The surface our nanobody covers is a patch of strands and loops on a KTSC domain-containing protein from Capnocytophaga. It mixes exposed hydrophobic side chains with aspartates, a glutamate and stretches of backbone open to hydrogen bonding.

The target sequence is: MNIKEINPNTVVVTTSYVTQNQHPIVSVFYDEDGDLQVFSQEGADMEKVQLITFQQILTIDPSLLTIGNLNKGEQFYRDSPKEQWRKK

The starting nanobody, numbered sequentially along its chain rather than by an antibody scheme, is: QVQLVESGGGLVQAGGSLRLSCAASGYIDSVEYIGWFRQAPGKEREGVAAMLILVSSKLYADSVKGRFTISRDKGKNTVYLQMDSLKPEDTATYYCAAVNDLGPDDKYYHWGQGTQVTVSS

At the outset, the binder's CDR2 lies along the target's V11, V13 and D31 to Q37, while CDR1, CDR3 and part of the framework meet the stretch from M46 to L51. Every structure and binding change here is computed, not measured. Each mutant is compared with the parent, the best design up to that point.

Q: Is S57N+P104H predicted to bind better than the parent, worse, or the same?

A: Far worse. In the parent, CDR2's S57 hydrogen-bonds to the target's D31 and D35, while CDR3's P104 only grazes Q20 and Q50. The mutant cannot be placed reliably on the target, so we have no new contacts to read and cannot divide the blame.

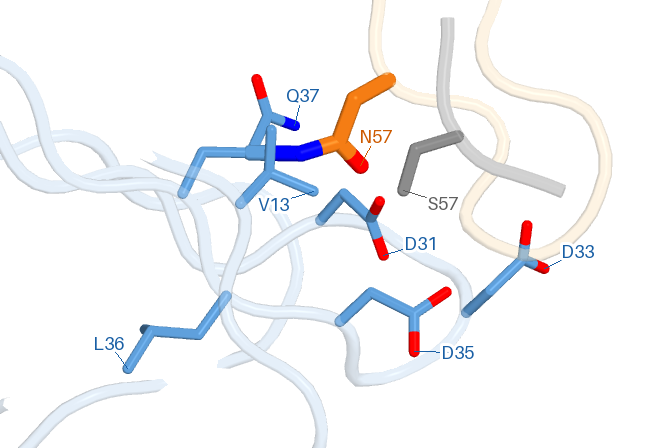
S57N near the target's D31, D33 and D35, with the old side chain in gray, the new one in orange and target residues in blue. These views use one predicted model apiece and draw its polar contacts as dashes; only those that persist from model to model count as bonds in the text.

Q: What is the computed effect of S56G+P104V+K107Y on affinity?

A: Nothing discernible. CDR3's K107 hydrogen-bonds to the backbone of the target's V49; tyrosine keeps that bond and adds one to the backbone of E47. Positions 56 and 104 touch the target only lightly, before and after. Extra hydrogen bonds evidently need not add up to a gain, and we keep the parent.

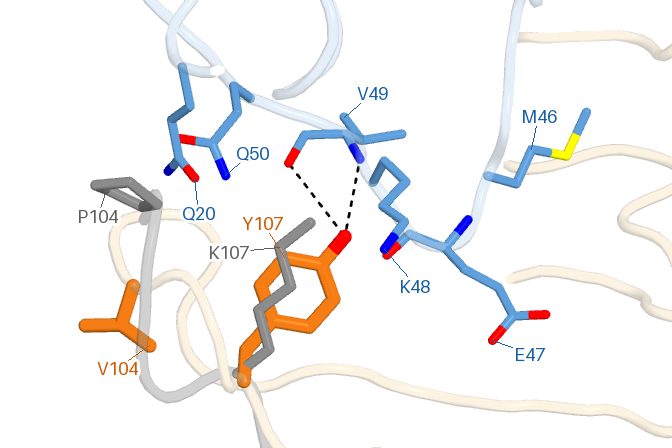
K107Y and P104V beside the target's Q20 and M46 to Q50.

Q: Does E32L show enhanced predicted affinity over the parent?

A: Yes, greatly enhanced. The glutamate in CDR1 has no lasting contact with the target, whereas leucine settles against its V49 and L51. The likely reason is that a charge, costly to bury, gives way to a side chain that can cover exposed hydrophobic surface. The binder's D105 also gains a hydrogen bond to the target's S16. This mutant becomes the parent.

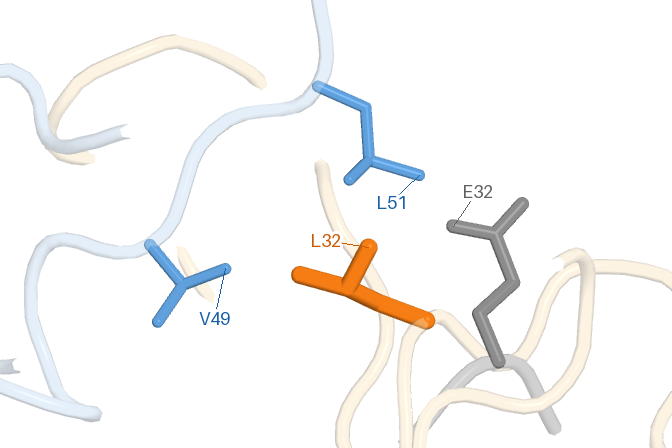
E32L next to the target's V49 and L51.

Q: True or false: A50I+S57R+L59D would cost the binder some of its predicted binding.

A: True, a great deal is lost, and no dependable complex emerges. In the parent's CDR2, A50 rests against the target's M46, S57 bonds to D31 and D35, and L59 covers V13, M46 and V49. Crowding at the two small residues or a charge on that hydrophobic patch could each be responsible.

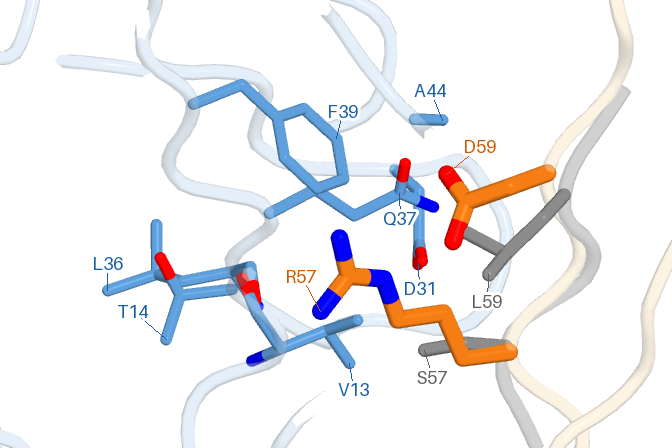
S57R and L59D near the target's V13, D31, Q37 and F39, with the mutant laid onto the parent's pose.

Q: True or false: L32M+L59F changes modelled binding very little.

A: False; it deteriorates sharply. Methionine keeps leucine's contacts with the target's V49 and L51 and adds Q50. Phenylalanine keeps V13, M46 and V49 and reaches F39, A44 and D45. These contacts do not explain the loss, and they warn us that touching more of the target is different from fitting it well.

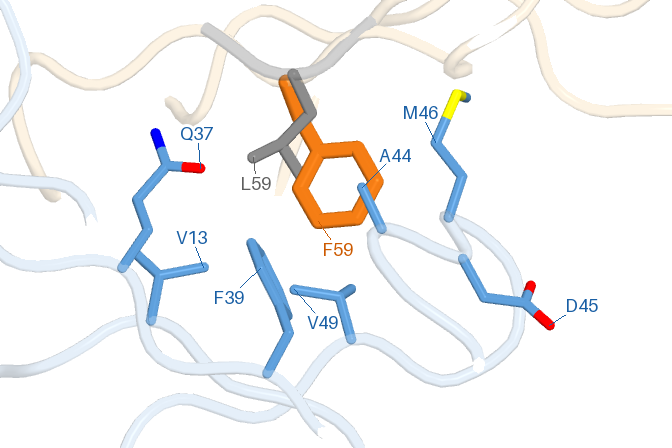
L59F among the target's V13, F39, A44, M46 and V49.

Q: Is S56G+L59F+D105H expected to improve binding or spoil it?

A: To spoil it badly, leaving the binder's position uncertain. The parent's S56 lies against the target's D33 and bonds through the backbone to D35, while D105 hydrogen-bonds to S16 and forms a salt bridge with K48. Histidine cannot supply that negative charge. L59F is also suspect, having now appeared in two poor mutants, though never alone.

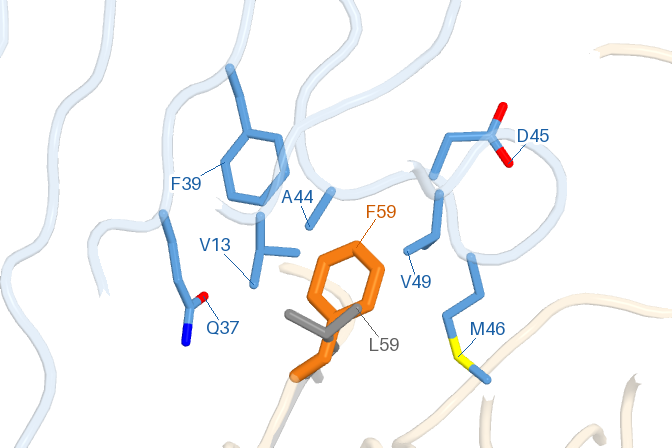
L59F with the target's V13, Q37, F39 and M46.

Q: Does V55I+K107Y come out better, worse, or the same in predicted binding?

A: Better. In CDR2, isoleucine keeps valine's contact with the target's V11 and extends to D35. In CDR3, tyrosine retains lysine's contacts with E47 and V49, lies along K48, and adds hydrogen bonds to the K48 backbone and to Q50. A ring with a polar tip plausibly suits this stretch, although K107Y brought no net gain in its earlier company. Both replacements pass into the new parent.

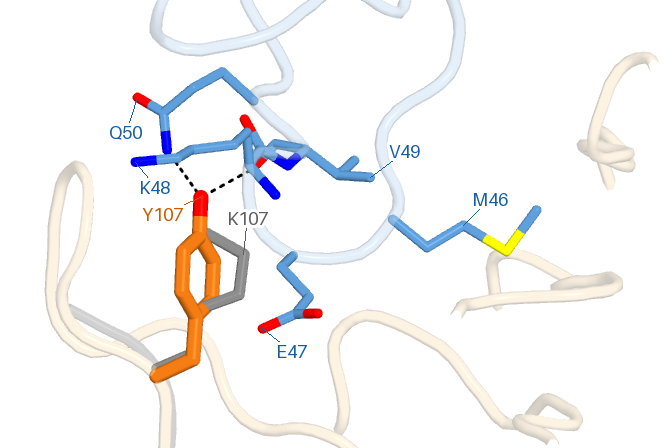
K107Y alongside the target's E47, K48, V49 and Q50.

Q: How does D105W affect computed affinity?

A: Affinity falls steeply. Tryptophan leans on the target's S16 and Q20, but gives up aspartate's hydrogen bond to S16 and salt bridge with K48. Nearby, the binder's P104 loses Q20 and Q50, and Y107 loses its bond to the K48 backbone. We can infer that a small acidic residue here helps seat the surrounding CDR3.

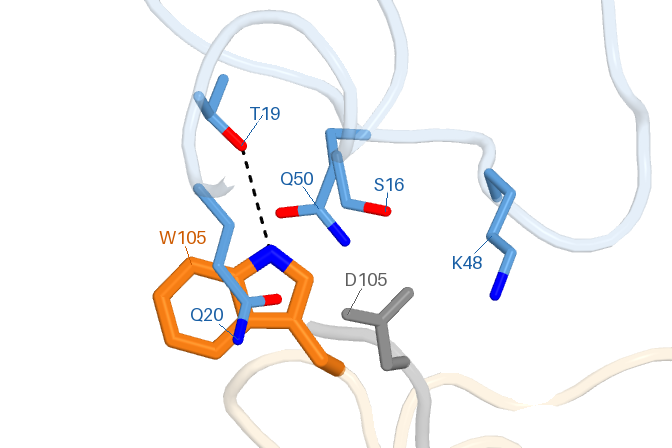
D105W near the target's S16, Q20 and K48.

Q: Is predicted affinity enhanced in I55K+S56K+Y107W?

A: No, it is much diminished, and the mutant finds no trustworthy placement. Lysines might look attractive near the target's D33 and D35, but the parent's I55 also covers the hydrophobic V11. Tryptophan, meanwhile, is bulkier than Y107 and lacks its hydroxyl. We cannot tell which replacement matters most.

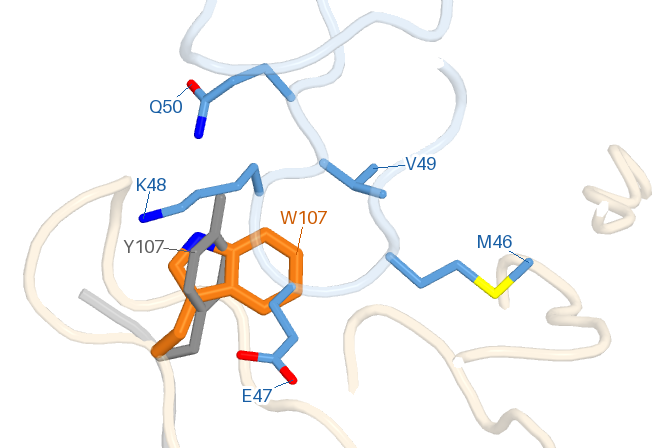
Y107W beside the target's stretch from M46 to Q50.

Q: True or false: with L52V+D105W, the binder is expected to give up some binding.

A: True, and by a wide margin. CDR2's position 52 moves from the target's V13 to L51, and tryptophan trades the bonds to S16 and K48 for contact with V49. The binder's L32 also loses V49. Since D105W does great harm by itself, we learn little about L52V.

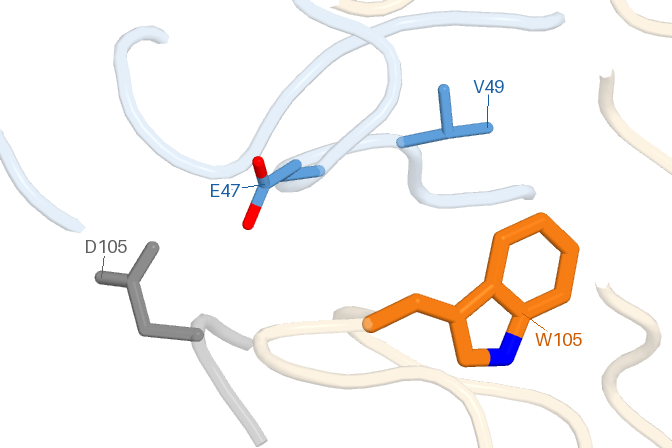
D105W near the target's E47 and V49, with the old binder laid onto the new pose.

Q: True or false: Y107V leaves predicted binding much as it is.

A: False; it drops severely. Tyrosine runs along the target's E47 to Q50, while the short, nonpolar valine holds no steady contact at all. The binder's P104 also loses Q20 and Q50, and D105 its bond to S16. Positions 105 and 107 appear to support each other, since replacing either one can loosen the other's grip.

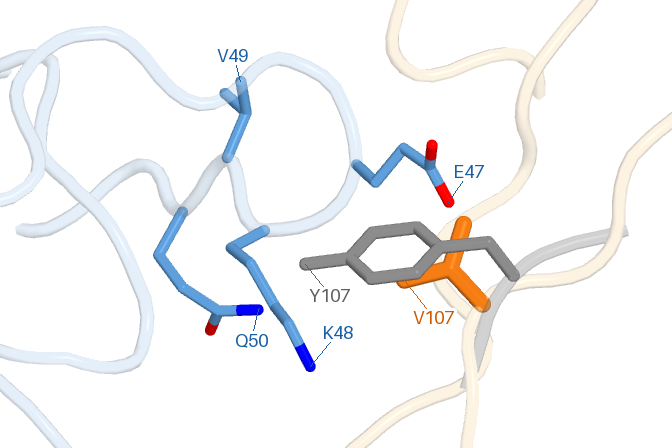
Y107V facing the target's E47, K48, V49 and Q50.

Q: Would you expect Y33D+S57I+Y107F to help binding or hurt it?

A: It is predicted to hurt it greatly, with no credible binding arrangement. In the parent, CDR1's Y33 lies against the target's M46 and bonds to its backbone, S57 bonds to D31, and Y107 bonds along K48 to Q50. The mutant removes the hydroxyl from each of these positions, so we cannot single one out.

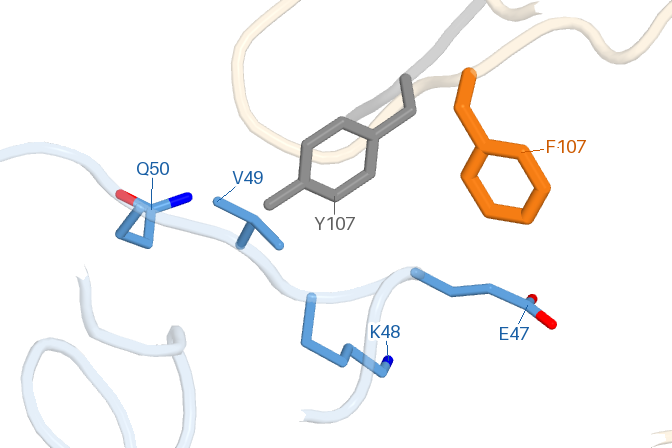
Y107F by the target's E47 to Q50.

Q: Is modelled binding better, worse, or the same with I34V+L52I+Y108E?

A: Better. Position 52 shifts from the target's V13 to L51, and the neighboring L54 of the binder gains contact with V11 and L51. Positions 34 in CDR1 and 108 in CDR3 make no steady target contact before or after. A snugger hydrophobic fit of CDR2 is a reasonable guess, but indirect effects of the other two remain possible. All three replacements are carried forward.

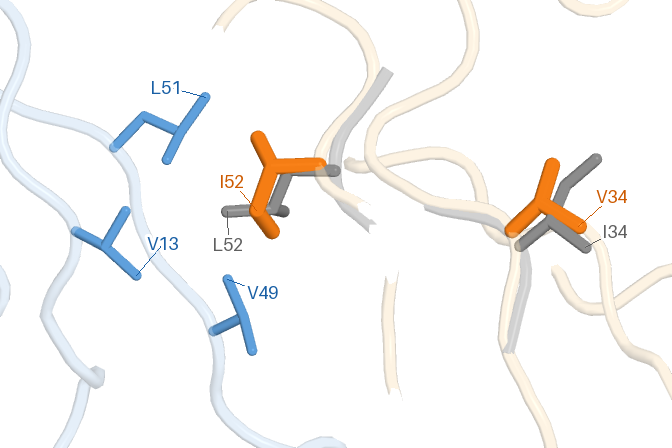
L52I and I34V, shown with the target's V13, V49 and L51.

Q: What does S57Y+P104A do to predicted affinity?

A: It lowers it drastically, and the complex becomes too uncertain to interpret. In the parent, S57 bonds to the target's D31 and through the backbone to D35, and P104 rests on Q20 and Q50. Tyrosine keeps a hydroxyl but holds it much farther out, while alanine removes proline's restraint on the loop. Either could matter.

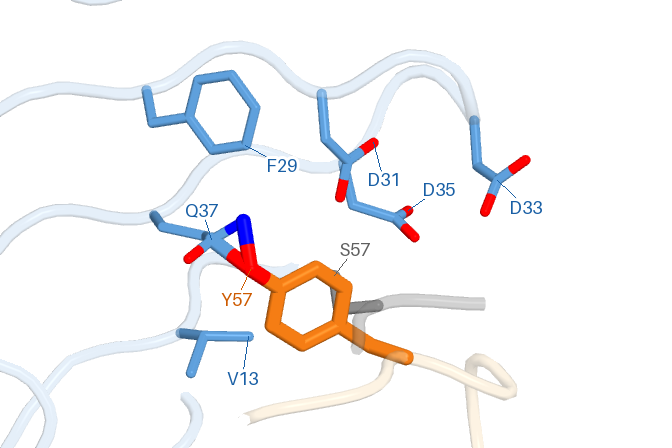
S57Y near the target's F29, D31, D35 and Q37.

Q: Does S57L have higher computed affinity than the parent?

A: No, far lower. Leucine touches the target's V13, D35 and Q37, but the hydrogen bonds to D31 and D35 disappear, and the binder's I55 loses D35. Here position 57 is changed alone. Together with the poor mutants carrying asparagine, arginine, isoleucine or tyrosine, this suggests that the site needs serine's small size as well as its hydroxyl.

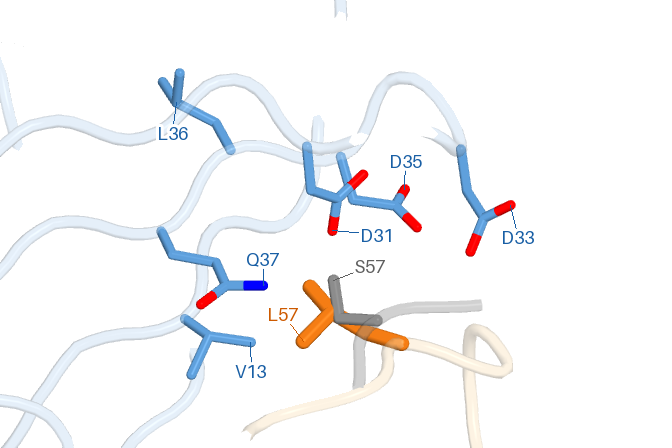
S57L among the target's V13, D31, D35 and Q37.

Q: True or false: A50K+L59G+Y107S comes at a cost in predicted binding.

A: True, a heavy one, and no convincing pose remains. Lysine puts a long, charged chain where A50 meets the target's M46. Glycine removes the side chain that covers V13 and Q37, and serine probably cannot span E47 to Q50 as tyrosine does. Any of these could contribute.

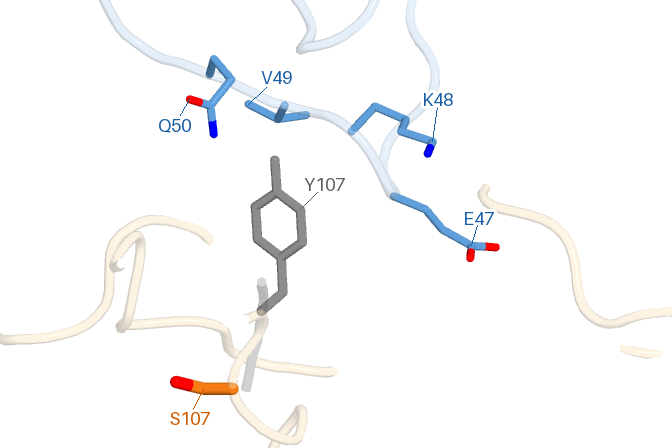
Y107S near the target's E47 to Q50, with the mutant laid onto the parent's pose.

Q: True or false: I55V makes little difference to computed binding.

A: True. Valine touches the target's V11 and D35 just as isoleucine does, so the extra carbon seems dispensable. This hints that the earlier gain from V55I+K107Y owed more to the tyrosine, although the parent has changed since then. We keep I55.

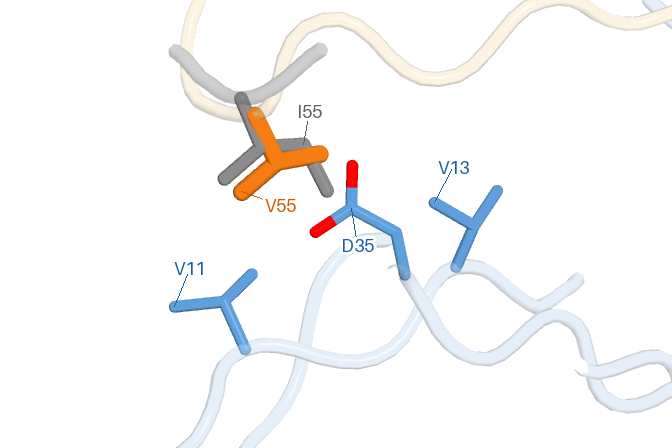
I55V against the target's V11, V13 and D35.

Q: Does L32F+P104L+D106E tend to improve predicted binding or spoil it?

A: It tends to spoil it. Phenylalanine still covers the target's V49 and L51, but L104 loses proline's contacts with Q20 and Q50; position 106 stays clear of the target. The binder's L54 loses V11 and L51, and Y33 loses V49, while I52 gains V13 and L59 gains V49. The hydrophobic contacts may be rearranging into a poorer fit, with no one replacement clearly responsible.

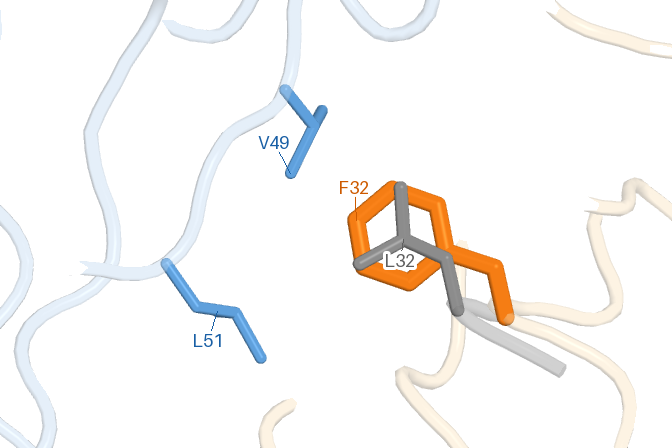
L32F beside the target's V49 and L51.

Q: Better, worse, or the same: how is L54Y+Y107T predicted to bind?

A: Far worse. Y54 only brushes the target's V11, where leucine covers both V11 and L51, and T107 makes no stable contact. The binder's D105 loses its bonds to S16 and K48, and L32 loses V49. The effect on CDR3 resembles that of Y107V, suggesting that a hydroxyl is of little use without the reach to place it.

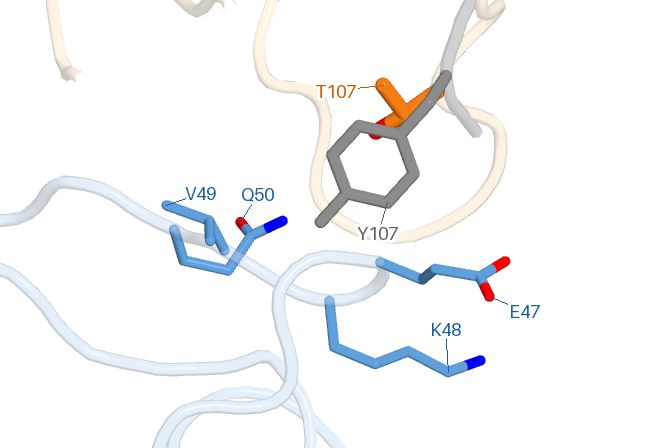
Y107T opposite the target's E47, K48, V49 and Q50.

The best design overall carries E32L+I34V+L52I+V55I+K107Y+Y108E. It is predicted to bind far better than the starting nanobody, and its interface is modelled with confidence.

Its sequence is: QVQLVESGGGLVQAGGSLRLSCAASGYIDSVLYVGWFRQAPGKEREGVAAMIILISSKLYADSVKGRFTISRDKGKNTVYLQMDSLKPEDTATYYCAAVNDLGPDDYEYHWGQGTQVTVSS

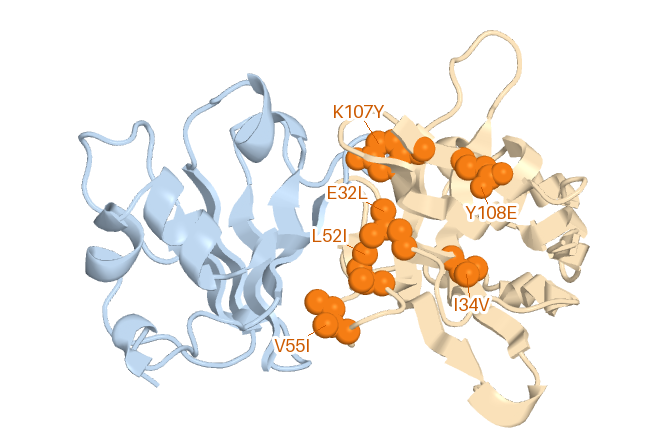
The final complex, with the target in pale blue, the binder in pale orange and the side chains that differ from the start as orange spheres.

So what does this target want from a binder? The predictions favor medium-sized aliphatic side chains over its V11, V13, V49 and L51. Leucine at binder position 32 gives the clearest gain, accompanied by I52, L54, L59 and either isoleucine or valine at 55. The binder's Y33 and A50 cover the target's M46.

Around this hydrophobic patch, the predictions favor closely matched polar partners. Serine at binder position 57 serves the target's D31 and D35, aspartate at 105 serves S16 and K48, and tyrosine at 107 lies along E47 to Q50, with P104 resting nearby. The binder's R45 and K58 form salt bridges with the target's E47 and D33, though neither is tested by replacement.

The clearest things to avoid, by these predictions, are a larger residue at 57, a bulky ring in place of the acid at 105, and a short side chain at 107. Aromatic replacements at 32, 54 and 59 also fare poorly, but only in combinations, so that warning is less certain. Throughout, the predictions favor side chains that fit without disturbing their neighbors over those that simply touch more of the target.